User: The target is DNA-directed RNA polymerase.

Target sequence: MFYLIDVKEKVGVEAQKIKENIRESIEESLEATHTREENGIFLGVTEIKKVGESGDILPEKPEIYFNVEYTALFFQPVPGEILYGTVVDVAEFGPFVRIGPIDALAHISQITAEKMTYNPQQDVIASKDNKLVIQAGDMAIACVANASISKDRMRVNLTMRADGLGLLKWLSKEKAKKKAEKGEAEGKETKAAKKGK

Starting nanobody: QVQLVESGGALVQPGGSLRLSCAASGFIPSFFRERWYRQAPGKEREWVAYIYPDWDFISYEDSVKGRFTISRDDARNTVYLQMNSLKPEDTAVYYCAKSRTDLPVKKTVSWGQGTQVTVSS

A model of the two together, with the target as the first chain:
């Protein structure tokens, strides 16, 4: 989930990086300082609402500090959230799916009810009959199972083991198969109705 | 812009040990997967070991389990392959590969040039 947070804080700007537009310098400082936070991923400043008229100089610090009010954009995966992404990598424990700014893991047991097996020579995960195959480049719809994001680590787990989830190529084939079966049932129903007369 | 350089390949006796290194230089992007591959003469390149740093996931090809150990040094952006109890079958050119988070899928993997490991029979 993407969300906005309003923040009031003192922002240090190196004197040598102060530009004619102080707001631009503050944005650069904020983007350089923020990366991953306890509750999500900092994506950037969307608006600087207020900058103090003067900067504070602290004796032991090389920066000039301004009181700043700003709005920031964050990304925080939320359990239960359904996301769309591209498989960027495949490993024995599952595919990694790029969802927005992050790469998340769908564990191999969370792909389908069928047993899936990793083939390291072809770098794919496949079902026993090879009818279901995952490889880099595939598009997937998945649900966030859990997420743990901190300064040092980012772990987001996905599941595709529910109706409507999985690779787009699988879902497209399933939809086409159901349409074909419905057409056969309708044909049989019409034939049976004729006979019943 | 990213250059991967393998080192540590050598000629060694059966039962010996080697430590391979793969260092990244130039612009250092975020990598989410680091792998070692090998290619013996006349054979296809095969997977050996990999590590996903953010997940603490490590995995090995069956023929090297218990003998090879992958590790990394975050401060130096270097991944290692410690190879013990080497066999003539381990003779190959060893390649490191690292997957980037900031590139399109088809360009996510950067490869090194390889380092030769020879285990005398």

Model: Every verdict on binding, like every structure, comes from a computed prediction of the interface rather than a measurement.

User: If the binder substitutions R33Y and F57I were made, would binding suffer?

Model: Yes, predicted binding suffers, so the starting design stays. Binder R33 forms a salt bridge with target D89 and a hydrogen bond to the backbone of target V90, while F57 rests against target F93 and L105. Losing the positive charge may hurt, but the candidate cannot be placed reliably, and either substitution could be responsible.

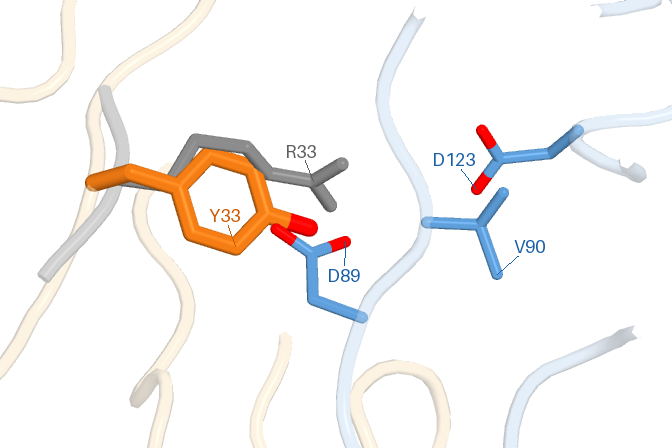
R33Y laid onto the earlier pose near target D89, V90 and D123, with the old side chain gray, the new one orange and target residues blue. In every panel, a dashed line is a polar contact in that particular model; the text follows the consensus of the predictions, so the two can differ.

User: Do R100S and V105Y leave affinity intact?

Model: Yes, predicted affinity is about the same, and neither is kept. Binder R100 only grazes target R98, and serine finds no lasting partner. Tyrosine at 105 retains valine's packing against target T86 and V88 but loses A136.

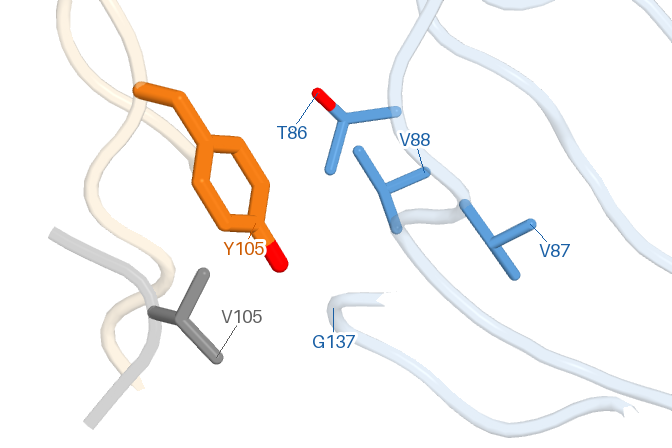
V105Y near target T86, V87, V88 and G137, with the old binder laid onto the new pose.

User: Can you tell me whether F57L with K107R improves or worsens binding?

Model: The pair improves predicted binding and gives the best design so far. Leucine keeps the contact with target F93 and gives up L105. Binder K107 has no stable partner, whereas arginine forms a salt bridge with target D103, despite nearing the positive target R98. That bridge may help, though neither substitution can take the credit alone.

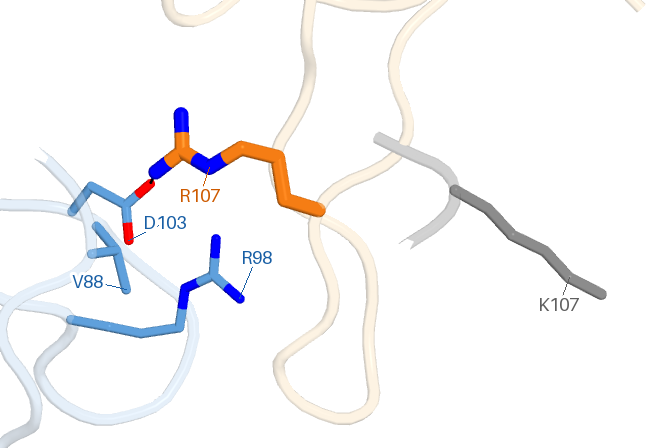
K107R near target V88, R98 and D103, with the old binder laid onto the new pose.

User: If L57V were made next, would binding suffer?

Model: Yes, it is expected to suffer, so leucine stays. Binder L57 leans on target F93, while the valine candidate has no dependable pose. Valine is shorter and branches next to the backbone, so it may meet that ring less easily.

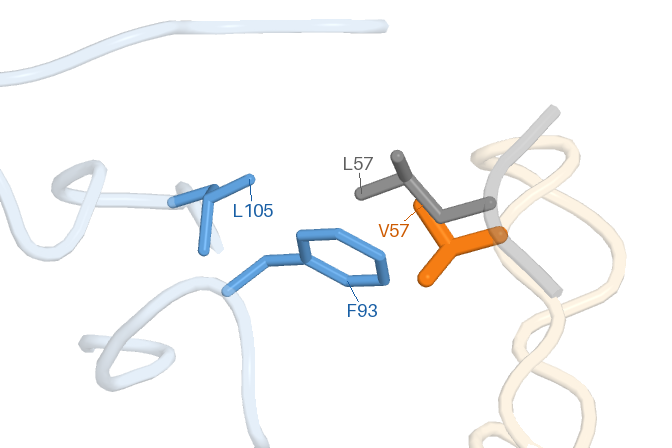
L57V beside target F93 and L105.

User: Does R35W leave affinity intact?

Model: Predicted affinity actually increases, and R35W joins the best design so far. Neither arginine nor tryptophan at this CDR1 position touches the target consistently here, so direct contacts do not explain the gain.

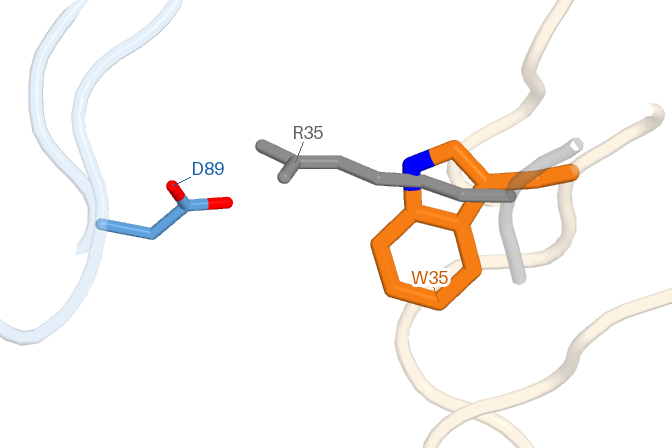
R35W shown with target D89.

User: Does Y52G improve or worsen binding?

Model: It greatly worsens predicted binding and is dropped. Binder Y52, in CDR2, hydrogen-bonds to target D89 and fits against target A91, F93 and F96. Glycine offers neither a hydroxyl for the acid nor a ring for the hydrophobic patch, which probably explains why no convincing pose emerges.

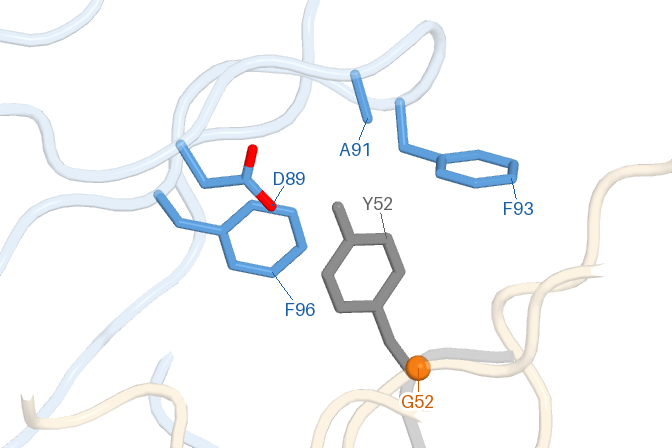
Y52G laid onto the earlier pose, with target D89, A91, F93 and F96.

User: Would binding suffer with L57I?

Model: Yes, modelled binding suffers badly, and leucine remains. Both isomers touch target F93, and binder V105 even adds a contact with target P101. Isoleucine's branch near the backbone may fit poorly, but the contacts do not account for so large a drop.

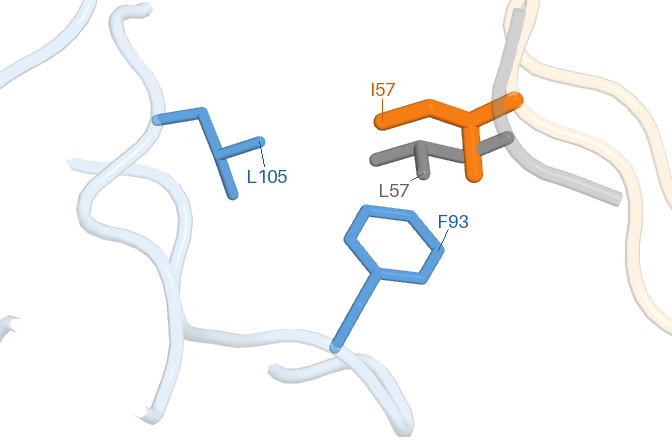
L57I beside target F93 and L105.

User: Is affinity intact if L57I comes with P53A?

Model: No, predicted affinity drops sharply, and both are set aside. Binder P53 only brushes target R153, and L57 meets target F93; with both replaced, the placement is uncertain. Proline may help shape CDR2, but L57I is already very costly alone.

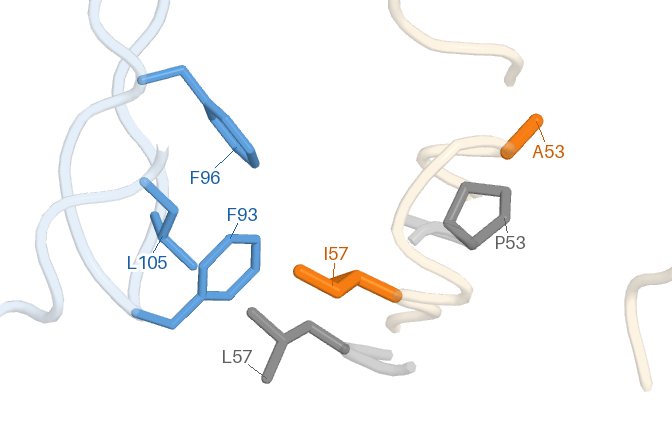
L57I and P53A with target F93, F96 and L105.

User: Can you tell me whether F32I improves or worsens binding?

Model: It improves predicted binding and is carried forward. In CDR1, phenylalanine touches target D89, F96 and D103, and isoleucine keeps the last two. The binder shifts: its Y52 now packs against target D89, and its T101 against target V88, with a hydrogen bond to that residue's backbone. Hydrogen bonds to target R36 and M154 are lost, but the smaller side chain may allow better seating overall.

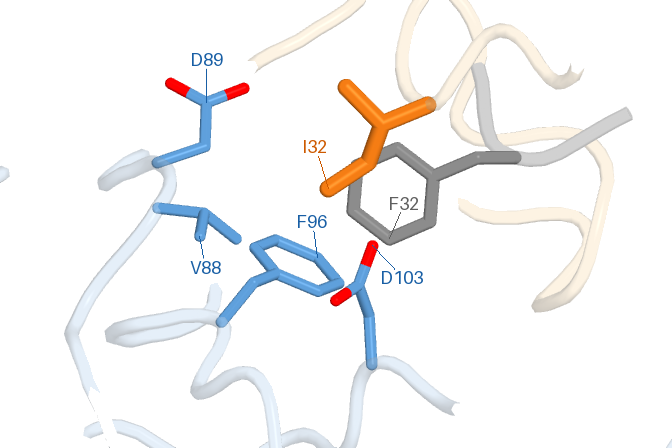
F32I among target V88, D89, F96 and D103.

User: If Y52K and L57W were made together, would binding suffer?

Model: Yes, computed binding suffers severely, so neither stays. Lysine forms a salt bridge with target D89 and still touches F96, but loses tyrosine's packing against target A91 and F93. Tryptophan spans target F93 and F96, the pose moves, and binder Y50 leaves F93. The new charge pair apparently cannot offset the rearranged packing, though the two effects are not separable.

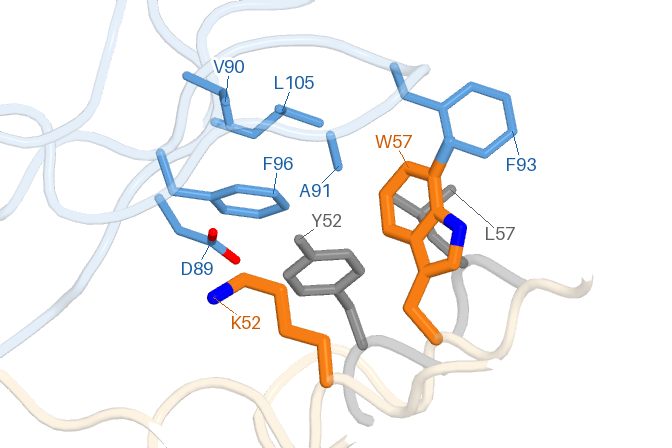
Y52K and L57W with target D89, V90, A91, F93, F96 and L105.

User: With I32 now in the binder, does L57I leave affinity intact?

Model: No, predicted affinity drops here too, and leucine is retained. Isoleucine still reaches target F93, and binder I32 gains target D89, but binder Y50 loses its contact with F93. The shape at 57 may influence how neighbors share that ring.

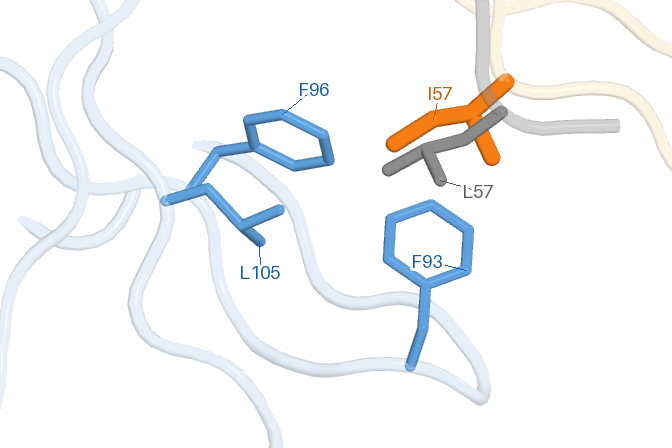
L57I near target F93, F96 and L105.

User: Do R33K and S59N together improve or worsen binding?

Model: Neither; the pair looks neutral in the prediction and is not adopted. Arginine's salt bridge with target D89 dwindles to a glancing contact with lysine, while asparagine preserves serine's hydrogen bond to target E92. New hydrogen bonds from binder D54 and W55 to the target backbone at M154 and V156 may compensate.

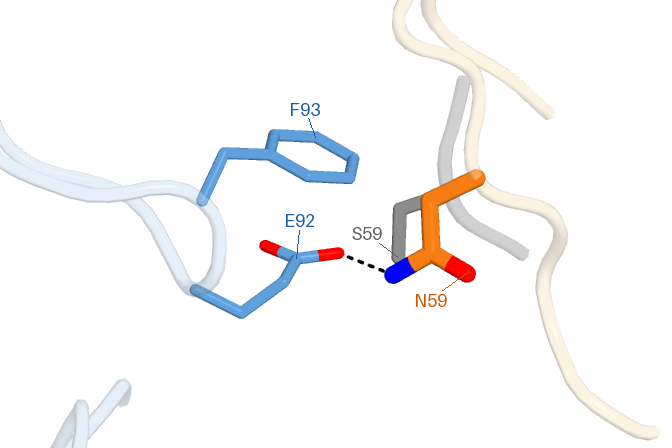
S59N beside target E92 and F93.

User: Would L57Y make binding suffer?

Model: Yes, predicted binding weakens, so leucine holds its place. Tyrosine touches target L105 as well as F93, yet binder Y50 comes away from F93. The larger side chain may gain its extra contact at a neighbor's expense.

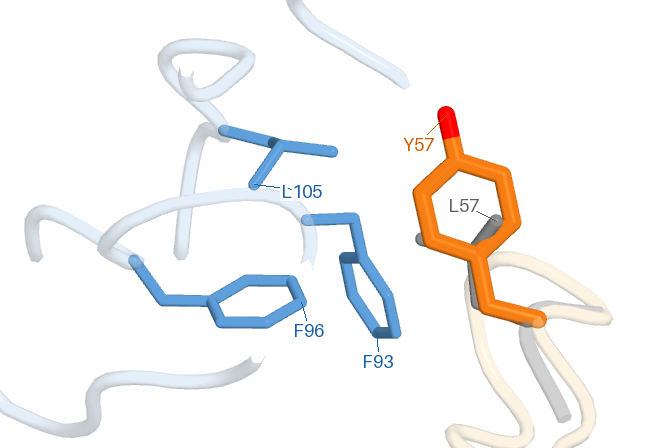
L57Y near target F93, F96 and L105.

User: Does V105Y alone leave affinity intact?

Model: Yes, expected affinity is intact, and valine stays. Either residue at this CDR3 position lies against target A136 and G137, so the ring seems to add little. Binder R107 loses a salt bridge with target D89 without an evident net cost.

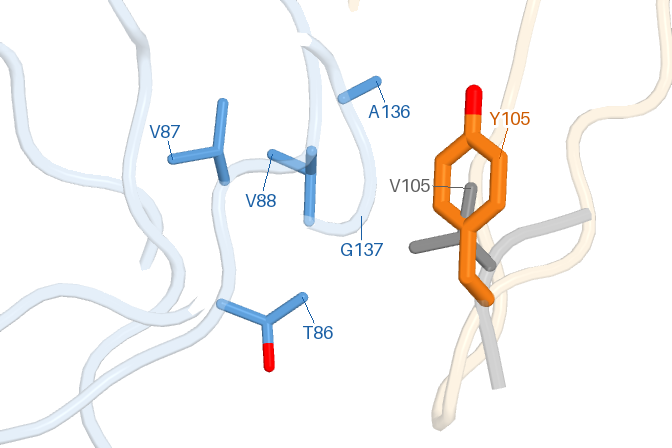
V105Y with target T86, V87, V88, A136 and G137.

User: Does D54E improve or worsen binding?

Model: Neither; modelled binding is about level, and aspartate stays. Both hydrogen-bond through their backbone to target R155, which needs no particular side-chain length. The longer glutamate also reaches target R153 and the backbone of M154, to no clear benefit.

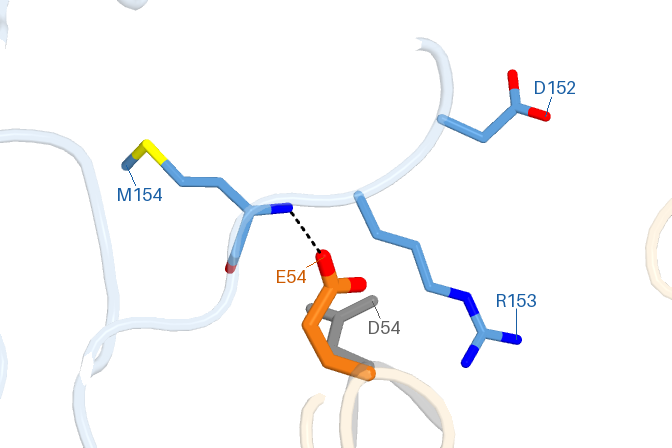
D54E beside target D152, R153 and M154.

User: If S59Y were made, would binding suffer?

Model: Yes, it is predicted to suffer, and serine is kept. Its hydrogen bond to target E92 gives way to simple packing by tyrosine, and binder V105 loses target A136. A compact polar group probably suits that carboxylate better than a bulky ring.

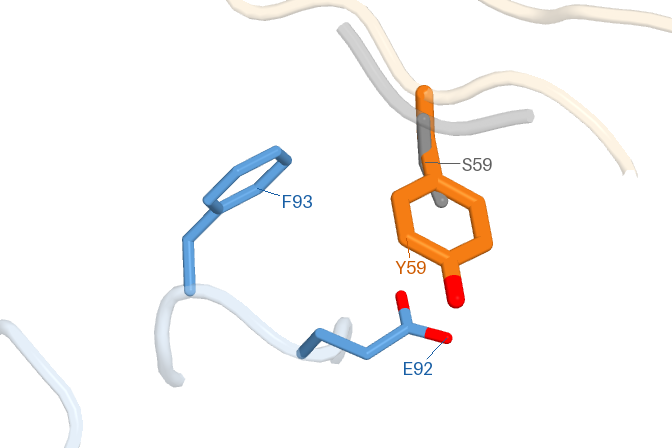
S59Y beside target E92 and F93.

User: Does I32H leave affinity intact?

Model: Yes, computed affinity holds, and the best design so far keeps isoleucine. Histidine gives up the packing against target F96 and D103 and finds no stable replacement, while binder R33 gains a hydrogen bond to the backbone of target V90. This suggests that F32I owes more to removing phenylalanine than to isoleucine's own contacts.

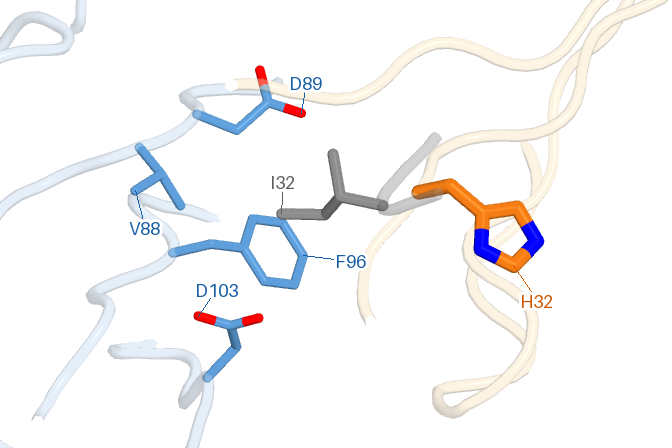
I32H among target V88, D89, F96 and D103.

User: Can you tell me whether R33K alone improves or worsens binding?

Model: It worsens predicted binding, so arginine stays. Lysine keeps the salt bridge with target D89, but the binder shifts. Its Y50 leaves target F93, its Y52 stops packing against target D89, and its framework residue D74 loses a salt bridge with target R153. Arginine's shape may matter alongside its charge, though the neutral result with S59N suggests that this depends on context.

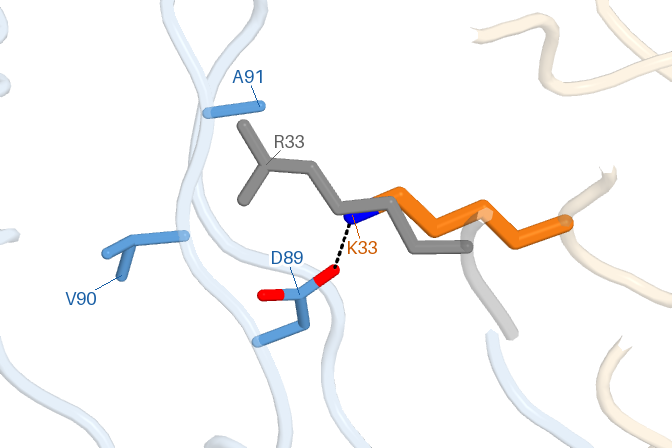
R33K near target D89, V90 and A91.

User: Which design is best overall, and what does this target want from a binder?

Model: The best carries F32I, R35W, F57L and K107R. It is predicted to bind far better than the start, with a confidently modelled interface.

Its sequence is: QVQLVESGGALVQPGGSLRLSCAASGFIPSFIREWWYRQAPGKEREWVAYIYPDWDLISYEDSVKGRFTISRDDARNTVYLQMNSLKPEDTAVYYCAKSRTDLPVKRTVSWGQGTQVTVSS

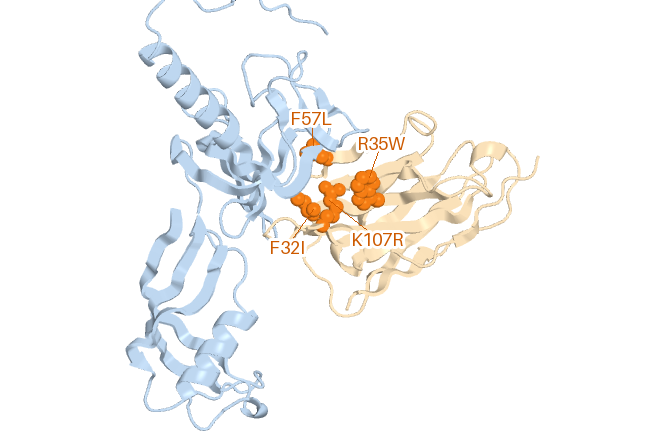
The whole final complex, with the target pale blue, the binder pale orange and side chains that differ from the start as orange spheres.

The predictions favor a CDR2 that covers the hydrophobic patch around target F93 and F96. Binder Y50 and L57 meet F93, binder W55 covers target F96, A104, L105 and R155, and binder Y52 touches both rings while hydrogen-bonding to target D89. In CDR3, binder T101, L103 and V105 extend the interface over target T86, V88, R98, A136 and G137.

Around that patch, they favor complementary charges: binder R33 and R107 pair with target D89, R107 also with target D123, and binder D56 and D74 with target R155 and R153. Binder position 59 suits a small hydrogen-bonding residue facing target E92. Isoleucine or histidine serves at 32, and tryptophan is preferred to arginine at 35 for reasons the contacts leave open. D54E and V105Y are tolerated without gain.

The predictions argue against removing the binder's tyrosine at 52, putting tyrosine at 59, making R33K alone, or replacing L57 with valine, isoleucine or tyrosine. Beside target F93, they favor a particular shape, and being hydrophobic is not enough.